# Side-chain preferences of a minibinder against an archaeal ArsR-type protein

The surface covered by the binder combines exposed leucine and phenylalanine side chains with charged residues and accessible backbone groups. It belongs to an archaeal HTH arsR-type domain-containing protein, and the 89-residue minibinder meets it chiefly through its first and third helices. All structures and binding effects described here are computational predictions, and none has been measured in a laboratory.

Target sequence: MLEALISSETRVKVLTLFLLNPDKEYYIRQVERLVGKNYALVRKELAHLEEFGLLSSETKGNQTYYTVDQTFFLYPELQRLVLKTEGVARVLKEQLDELGDLECIFIYGSFASGTAGAKSDIDLFLVGDVDESRLIPLINESERTLQREINYTLVKKEELRERIDRADPFVTNVLSRPKVMILGEGCCGETPGDGRED

Starting binder: QEFTEEDRQLLIILAILLLQGFDDGDEDEDKEEKRKNIEAAIDLIEYLIRRFERRLARSSSGASATKLLAAIRQLQRLLRRLRKRRARQ

This is the structural model for those sequences.
Amino acid sequence: MLEALISSETRVKVLTLFLLNPDKEYYIRQVERLVGKNYALVRKELAHLEEFGLLSSETKGNQTYYTVDQTFFLYPELQRLVLKTEGVARVLKEQLDELGDLECIFIYGSFASGTAGAKSDIDLFLVGDVDESRLIPLINESERTLQREINYTLVKKEELRERIDRADPFVTNVLSRPKVMILGEGCCGETPGDGRED
Amino acid sequence: QEFTEEDRQLLIILAILLLQGFDDGDEDEDKEEKRKNIEAAIDLIEYLIRRFERRLARSSSGASATKLLAAIRQLQRLLRRLRKRRARQ
């Protein structure tokens, strides 16, 4: 979705890096290495995102460091968009056919609620009959690329139903809180009663 | 959390328009399309300001009013930046 709306691959990669690591600062050469784009493209893009208001910069010695300005009023919506479409979401969506019978994937926890800090993990919930031996390498690759741990919970649809029916404390808590849906709109939609839509 | 789901959808659209509208994108990009995106972003910001001002006028809550006012101020700052960029073509 994001690459269909934003034609610049460099912009998408730079946005993803910063929006999934809003607590970190990067200098230009570091961004070049992490996103795999040439210096001139990266420098131009960083300048654009600073003018846009998402990034701020500070010169320390001979280096200019960039960080996300979390007070930028569009920051929460941009982070949500990236969580739905990039990083682990992209990796999983590209491999859906090989993973098995996935019903639903969503992010929960601090990233979904917008309260993530420097030590926050990405909390991932998957519903389906999934080959975990194929899932684990994709999660590990995503952790290395994002420089952030991903905790996942995998349950089958029948087990989710059973846990919902018995009011399992973990499942009840997860389903009652903010979620960023990656795949599947109805897998958790047995009338949660919150009226919220994405 | 003061934003409705419709508010959030409009803010996402605004974010996309702004990212598409910056004139130093890829060299293959159509400059006319970028200008149209800046114009659309300006129109949407003006709409959002009016929408939030109307909501502010009906608000009796100090906390809700404070957040709406902050959103209006940020939209006004962004509008000034975009109008300046439009003037430069």

Initially, binder helix 1 lies across target residues including Leu5, Phe52, Phe73 and Leu78, while helix 3 reaches the target's Phe73 and Glu51. Each variant is built on and compared with the baseline, meaning the best design up to that point. All changes are made in the binder.

## 1. Gln9→Tyr

Gln9→Tyr, in helix 1, leaves predicted binding about the same. The glutamine only grazes target Asp198, and the tyrosine finds no lasting partner, so the aromatic ring appears to add nothing to the interface. The starting design remains the baseline.

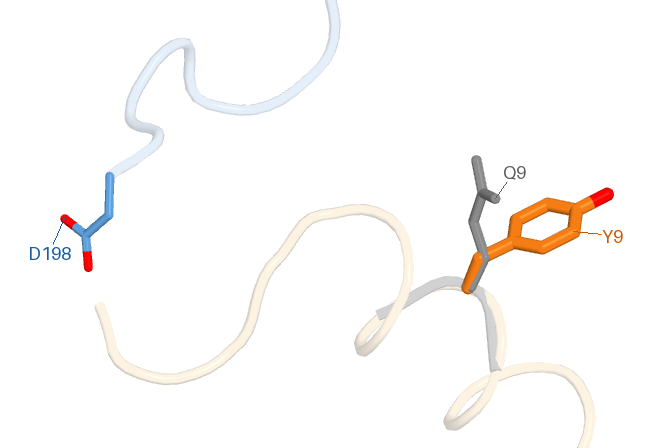
Gln9→Tyr is shown with target Asp198, with the old side chain in gray, the new one in orange and the target in blue. Only one of the repeated predictions is pictured each time, with dashes for its possible hydrogen bonds; the text follows the consensus of the predictions, so the two can differ.

## 2. Arg88→Lys

The calculation is indifferent to Arg88→Lys, near the end of helix 3. The positive charge is conserved, and neither side chain engages the target consistently. Binder Ile16 gains contact with target Leu81 without evident benefit, and the change is dropped.

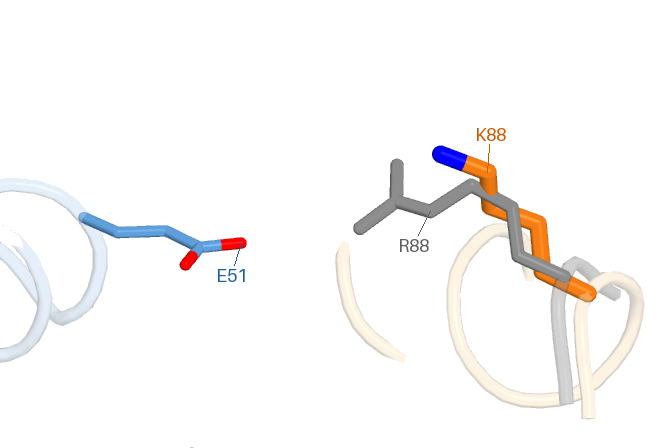
Arg88→Lys is shown with target Glu51.

## 3. Ile12→Ala

Ile12→Ala, in helix 1, is predicted to boost binding and enters the baseline. Both side chains merely brush target Glu77, so local contacts do not explain the gain. Elsewhere, binder Leu14 meets target Leu74 and binder Ala71 meets target Phe73, while binder Phe22 leaves target Glu51 and binder Gln74 loses its hydrogen bond to the Phe73 backbone. Removing a bulky, little-used side chain may let the helices settle differently.

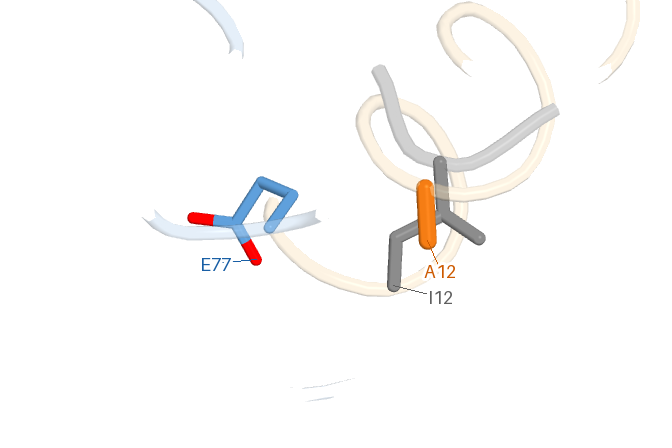
Ile12→Ala appears beside target Glu77.

## 4. Leu18→Asn

Leu18→Asn is disfavored by the calculation, and leucine is retained. Either residue at this helix 1 position rests against target Phe52, but a polar amide is probably a poorer partner for the ring, since burying it costs favorable interactions with water. A new hydrogen bond from the backbone of binder Phe22 to target His48 does not compensate.

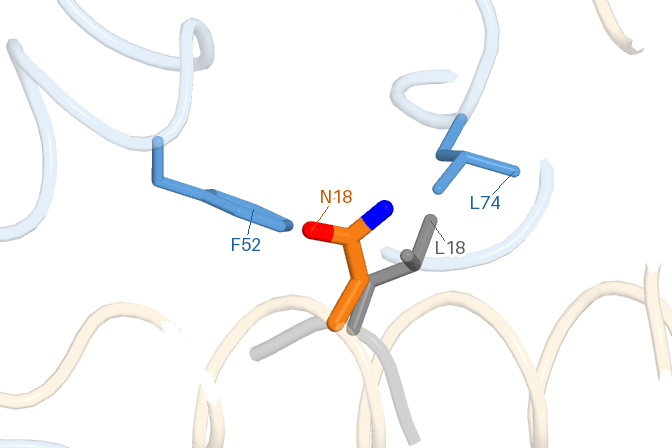
Leu18→Asn is drawn with target Phe52 and Leu74.

## 5. Leu78→Met

With Leu78→Met in helix 3, predicted binding is essentially unchanged, and the baseline stands. Leucine lightly contacts target Phe73 and Leu74, whereas methionine skims Phe72 and Phe73. One loose hydrophobic arrangement seems to replace another of similar value.

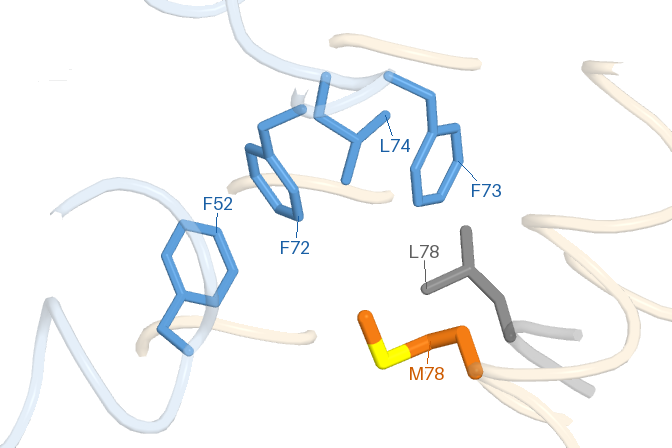
Leu78→Met is shown among target Phe52, Phe72, Phe73 and Leu74.

## 6. Leu11→Met

The calculation favors Leu11→Met, which joins Ile12→Ala in the baseline. In helix 1, leucine lies against target Phe73, Leu74 and Glu77; methionine keeps the hydrophobic partners and releases the glutamate. The binder also shifts on the target: its Leu14 reaches Phe73, its Gln74 contacts Phe72 and hydrogen-bonds to the Thr71 backbone, and its Ala71 moves off Phe73. The flexible, unbranched methionine may permit a better seating along this target loop.

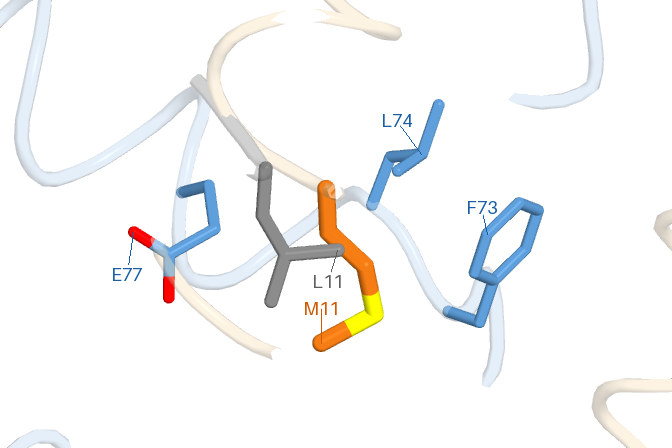
Leu11→Met is shown with target Phe73, Leu74 and Glu77.

## 7. Glu5→Lys/Arg8→Asn

Glu5→Lys/Arg8→Asn is predicted to diminish binding sharply and is discarded. Both positions lie early in helix 1. Position 5 has no persistent target contact with either residue, whereas Arg8 lies along target Glu77, which the shorter asparagine scarcely reaches. Losing a long, positive side chain beside an acidic one is a plausible cause, but the charge reversal at position 5 may also contribute.

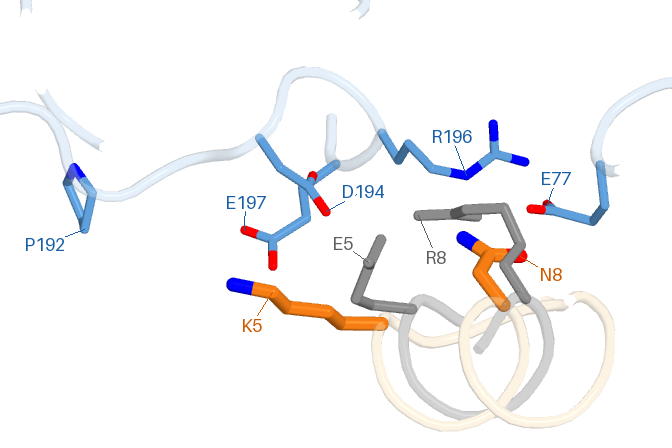
Glu5→Lys/Arg8→Asn is drawn with target Glu77, Pro192, Asp194, Arg196 and Glu197.

## 8. Lys67→Arg

Lys67→Arg has no appreciable effect on predicted binding and is not adopted. This helix 3 position keeps its charge and forms no stable contact with the target in either form, which fits the neutral result.

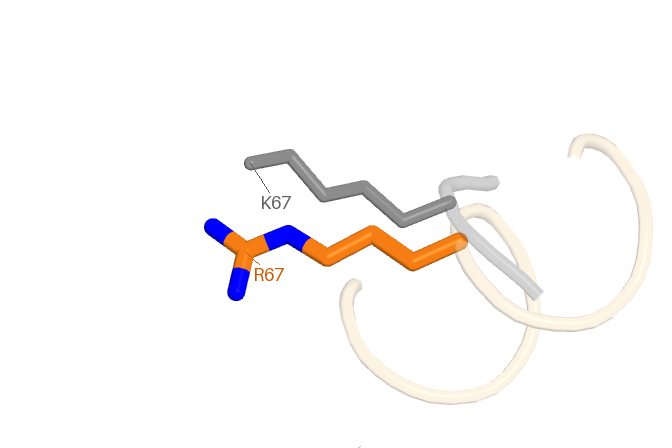
Lys67→Arg is shown with no target residue near enough to draw.

## 9. Gln9→Arg

Computed binding holds level with Gln9→Arg, so the baseline keeps glutamine. Neither residue engages the target in a sustained way. Together with the earlier tyrosine variant, this suggests that the helix 1 site tolerates quite different chemistries.

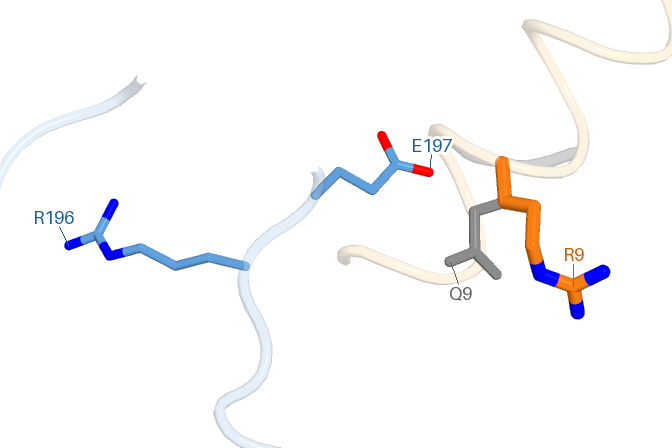
Gln9→Arg appears with target Arg196 and Glu197.

## 10. Gln9→Arg/Arg81→Gln

Gln9→Arg/Arg81→Gln is predicted to boost binding, and both changes are carried forward. Arg9 again lacks a regular partner. In helix 3, Gln81 stays against target Glu51 but gives up the hydrogen bond that Arg81 makes to its backbone, while binder Arg77 now bonds to the backbones of target Glu51 and Phe52. Because Gln9→Arg alone is neutral on the same baseline, the gain most likely comes from position 81, where a shorter, uncharged residue may make room for Arg77.

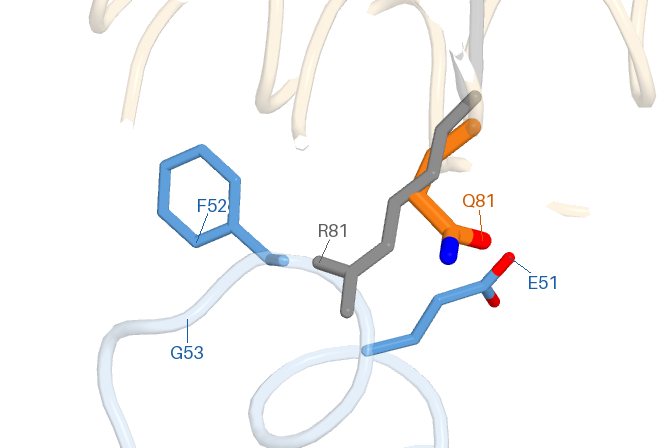
Arg81→Gln is shown with target Glu51, Phe52 and Gly53.

## 11. Asp24→Glu/Leu75→Val

The calculation disfavors Asp24→Glu/Leu75→Val, and neither change is kept. In the binder loop, Asp24 rests against target His48, a contact that the longer glutamate fails to maintain. In helix 3, Val75 still meets target Phe73, although valine is smaller than leucine and less suited to a helix. Either change, or both, could account for the decline.

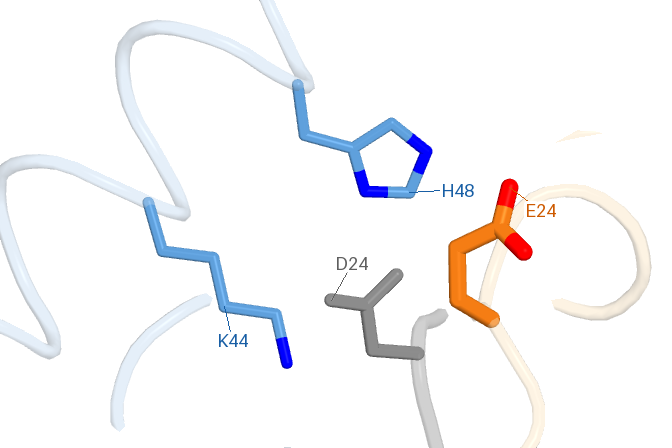
Asp24→Glu is drawn with target Lys44 and His48.

## 12. Gln20→Lys/Asp23→Val

Gln20→Lys/Asp23→Val makes little difference to predicted binding, leaving the baseline in place. In helix 1, the Gln20 hydrogen bond to the backbone of target Leu5 gives way to lysine packing against Leu5 and Ile6, perhaps an even exchange. Binder Asp23 only skirts target Ser7, Ser8 and Arg11, and valine retains just a faint contact with Arg11.

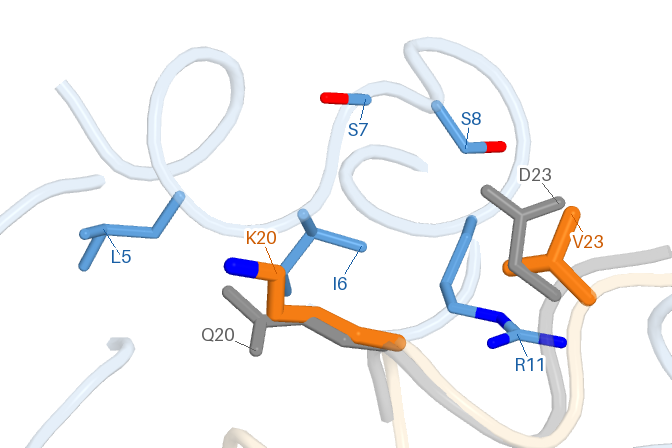
Gln20→Lys/Asp23→Val is shown with target Leu5, Ile6, Ser7, Ser8 and Arg11.

## 13. Leu19→Ile/Gln20→Leu

Leu19→Ile/Gln20→Leu, in helix 1, is predicted to diminish binding and is set aside. Leu19 nestles among target Ile6, Leu15, Phe52 and Leu78. Isoleucine retains only Leu78 from this group, although its backbone still hydrogen-bonds to target Arg11. Leu20 lies against target Leu5 but cannot form the glutamine's hydrogen bond.

New contacts from binder Ala12 to target Glu77 and binder Asp24 to target Ser8 do not offset these losses. Since the preceding variant tolerates losing the Gln20 bond, a poor fit of the β-branched isoleucine is a reasonable inference, though neither change is tested alone.

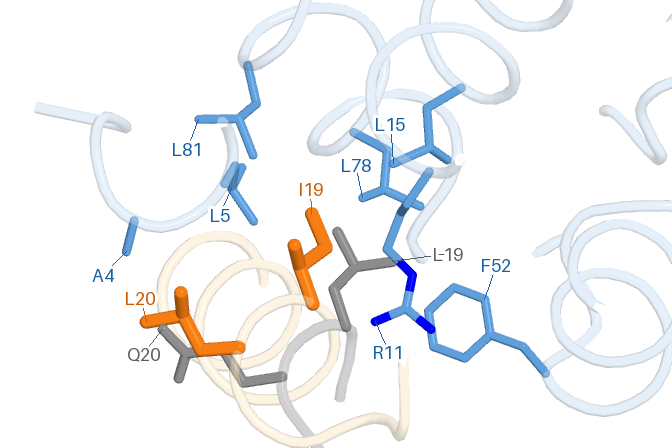
Leu19→Ile/Gln20→Leu is drawn with target residues including Leu5, Arg11, Leu15, Phe52 and Leu78.

## 14. Gln74→Thr

Gln74→Thr is disfavored by the calculation, so glutamine stays. Both residues contact target Phe72 and Phe73 from helix 3, but only glutamine hydrogen-bonds to the backbones of target Thr71 and Phe73. Threonine, although polar, is probably too short to span that gap. Binder Leu78 also loses its contact with Phe73.

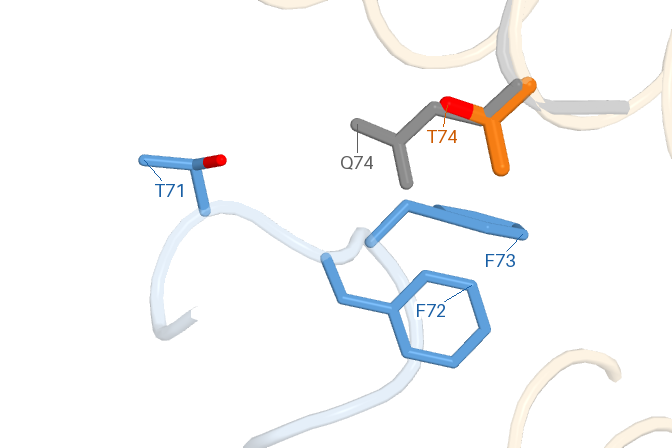
Gln74→Thr appears beside target Thr71, Phe72 and Phe73.

## 15. Lys36→Arg/Ala65→Arg

For Lys36→Arg/Ala65→Arg, the calculation shows no clear preference, and the pair is not retained. The positions lie in helices 2 and 3, respectively, and neither holds a target contact before or after. Extra positive charge here apparently offers little.

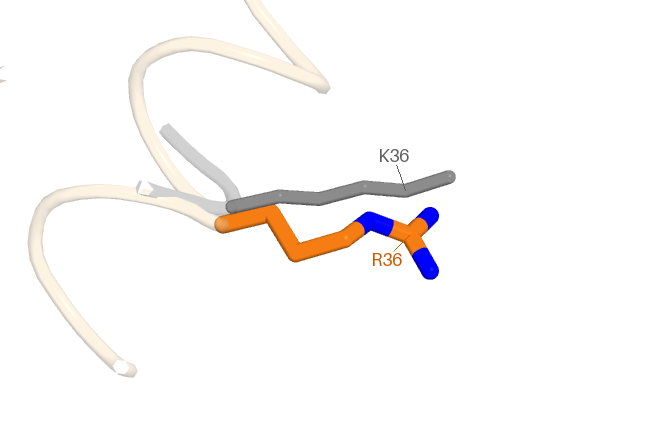
Lys36→Arg is shown without target residues, none being close enough to draw.

## 16. Ala71→Met

Ala71→Met, in helix 3, is predicted to diminish binding greatly and is rejected. In the current baseline, alanine again sits against target Phe73. Methionine also contacts that ring, but binder Met11 loses target Phe73 and Leu74, and binder Leu19 loses target Ile6. The larger side chain may act as a wedge that disturbs the seating of helix 1. The compensations appear insufficient: binder Glu5 forms a salt bridge with target Arg80, and binder Met11 and Ala15 reach target Glu77 and Leu74, respectively.

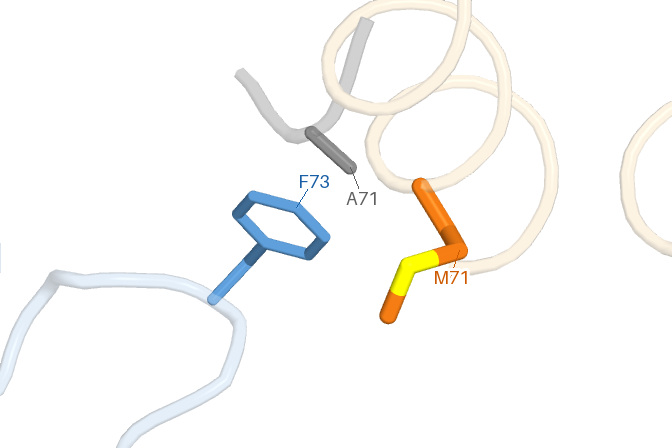
Ala71→Met is shown with target Phe73.

## 17. Asp28→Glu

Asp28→Glu is roughly neutral in the calculation and is not taken up. The change lengthens an acidic side chain in the binder loop, and neither version has a lasting interaction with the target.

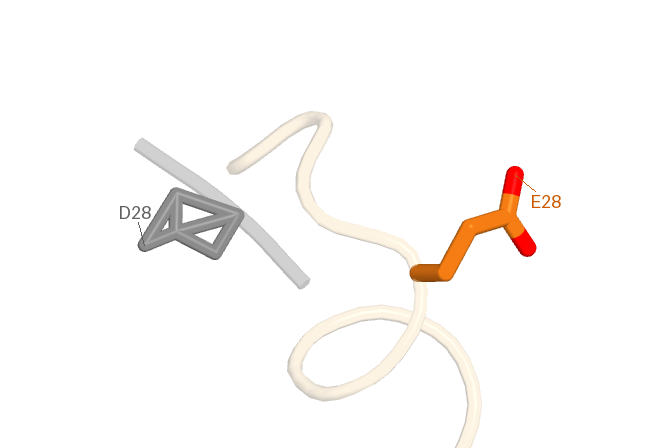
Asp28→Glu is shown with the old binder superimposed on the new pose and no target residue near enough to draw.

## The resulting design and its interface

The best design carries Gln9→Arg/Leu11→Met/Ile12→Ala/Arg81→Gln. The calculation favors it strongly over the starting binder and predicts its interface with confidence.

Final binder: QEFTEEDRRLMAILAILLLQGFDDGDEDEDKEEKRKNIEAAIDLIEYLIRRFERRLARSSSGASATKLLAAIRQLQRLLRQLRKRRARQ

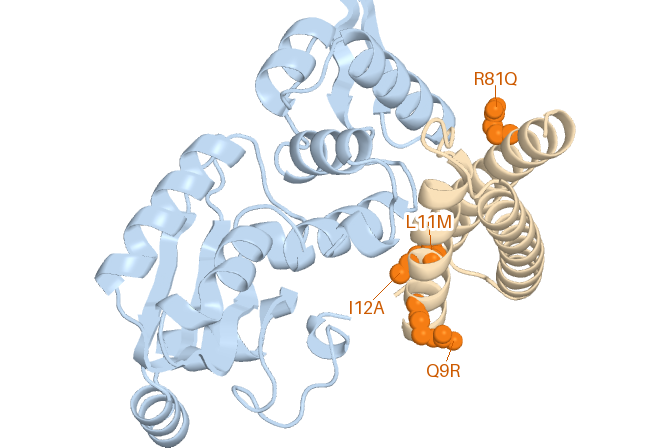
The final complex shows the target in pale blue, the binder in pale orange and the side chains that differ from the start as orange spheres.

The predictions favor a hydrophobic face on binder helix 1. Met11 and Leu14 cover target Phe73 and Leu74, Ala15 meets target Leu78, Leu18 lies against target Phe52, and Leu19 fits among target Ile6, Leu15, Phe52 and Leu78. Methionine is preferred to leucine at position 11, and alanine to isoleucine at position 12. On helix 3, a small Ala71, together with Leu75 and Leu78, accommodates target Phe73.

Around this core, the predictions favor polar side chains with sufficient reach. Binder Gln74 bonds to the target backbone at Thr71 and Phe73, and binder Arg77 does so at Glu51 and Phe52 when position 81 is glutamine. Binder Arg8, Asp26 and Arg85 complement the charges of target Glu77, Lys44 and Glu51, respectively. The substitutions tried at binder positions 9, 28, 36, 65, 67 and 88 offer little by themselves.

The clearest things to avoid, according to the calculation, are bulk at position 71, a polar residue at 18 and a shorter side chain at 74. Glu5→Lys/Arg8→Asn is also strongly disfavored, and Leu19→Ile/Gln20→Leu and Asp24→Glu/Leu75→Val less severely so, although the evidence for these applies only to the pairs.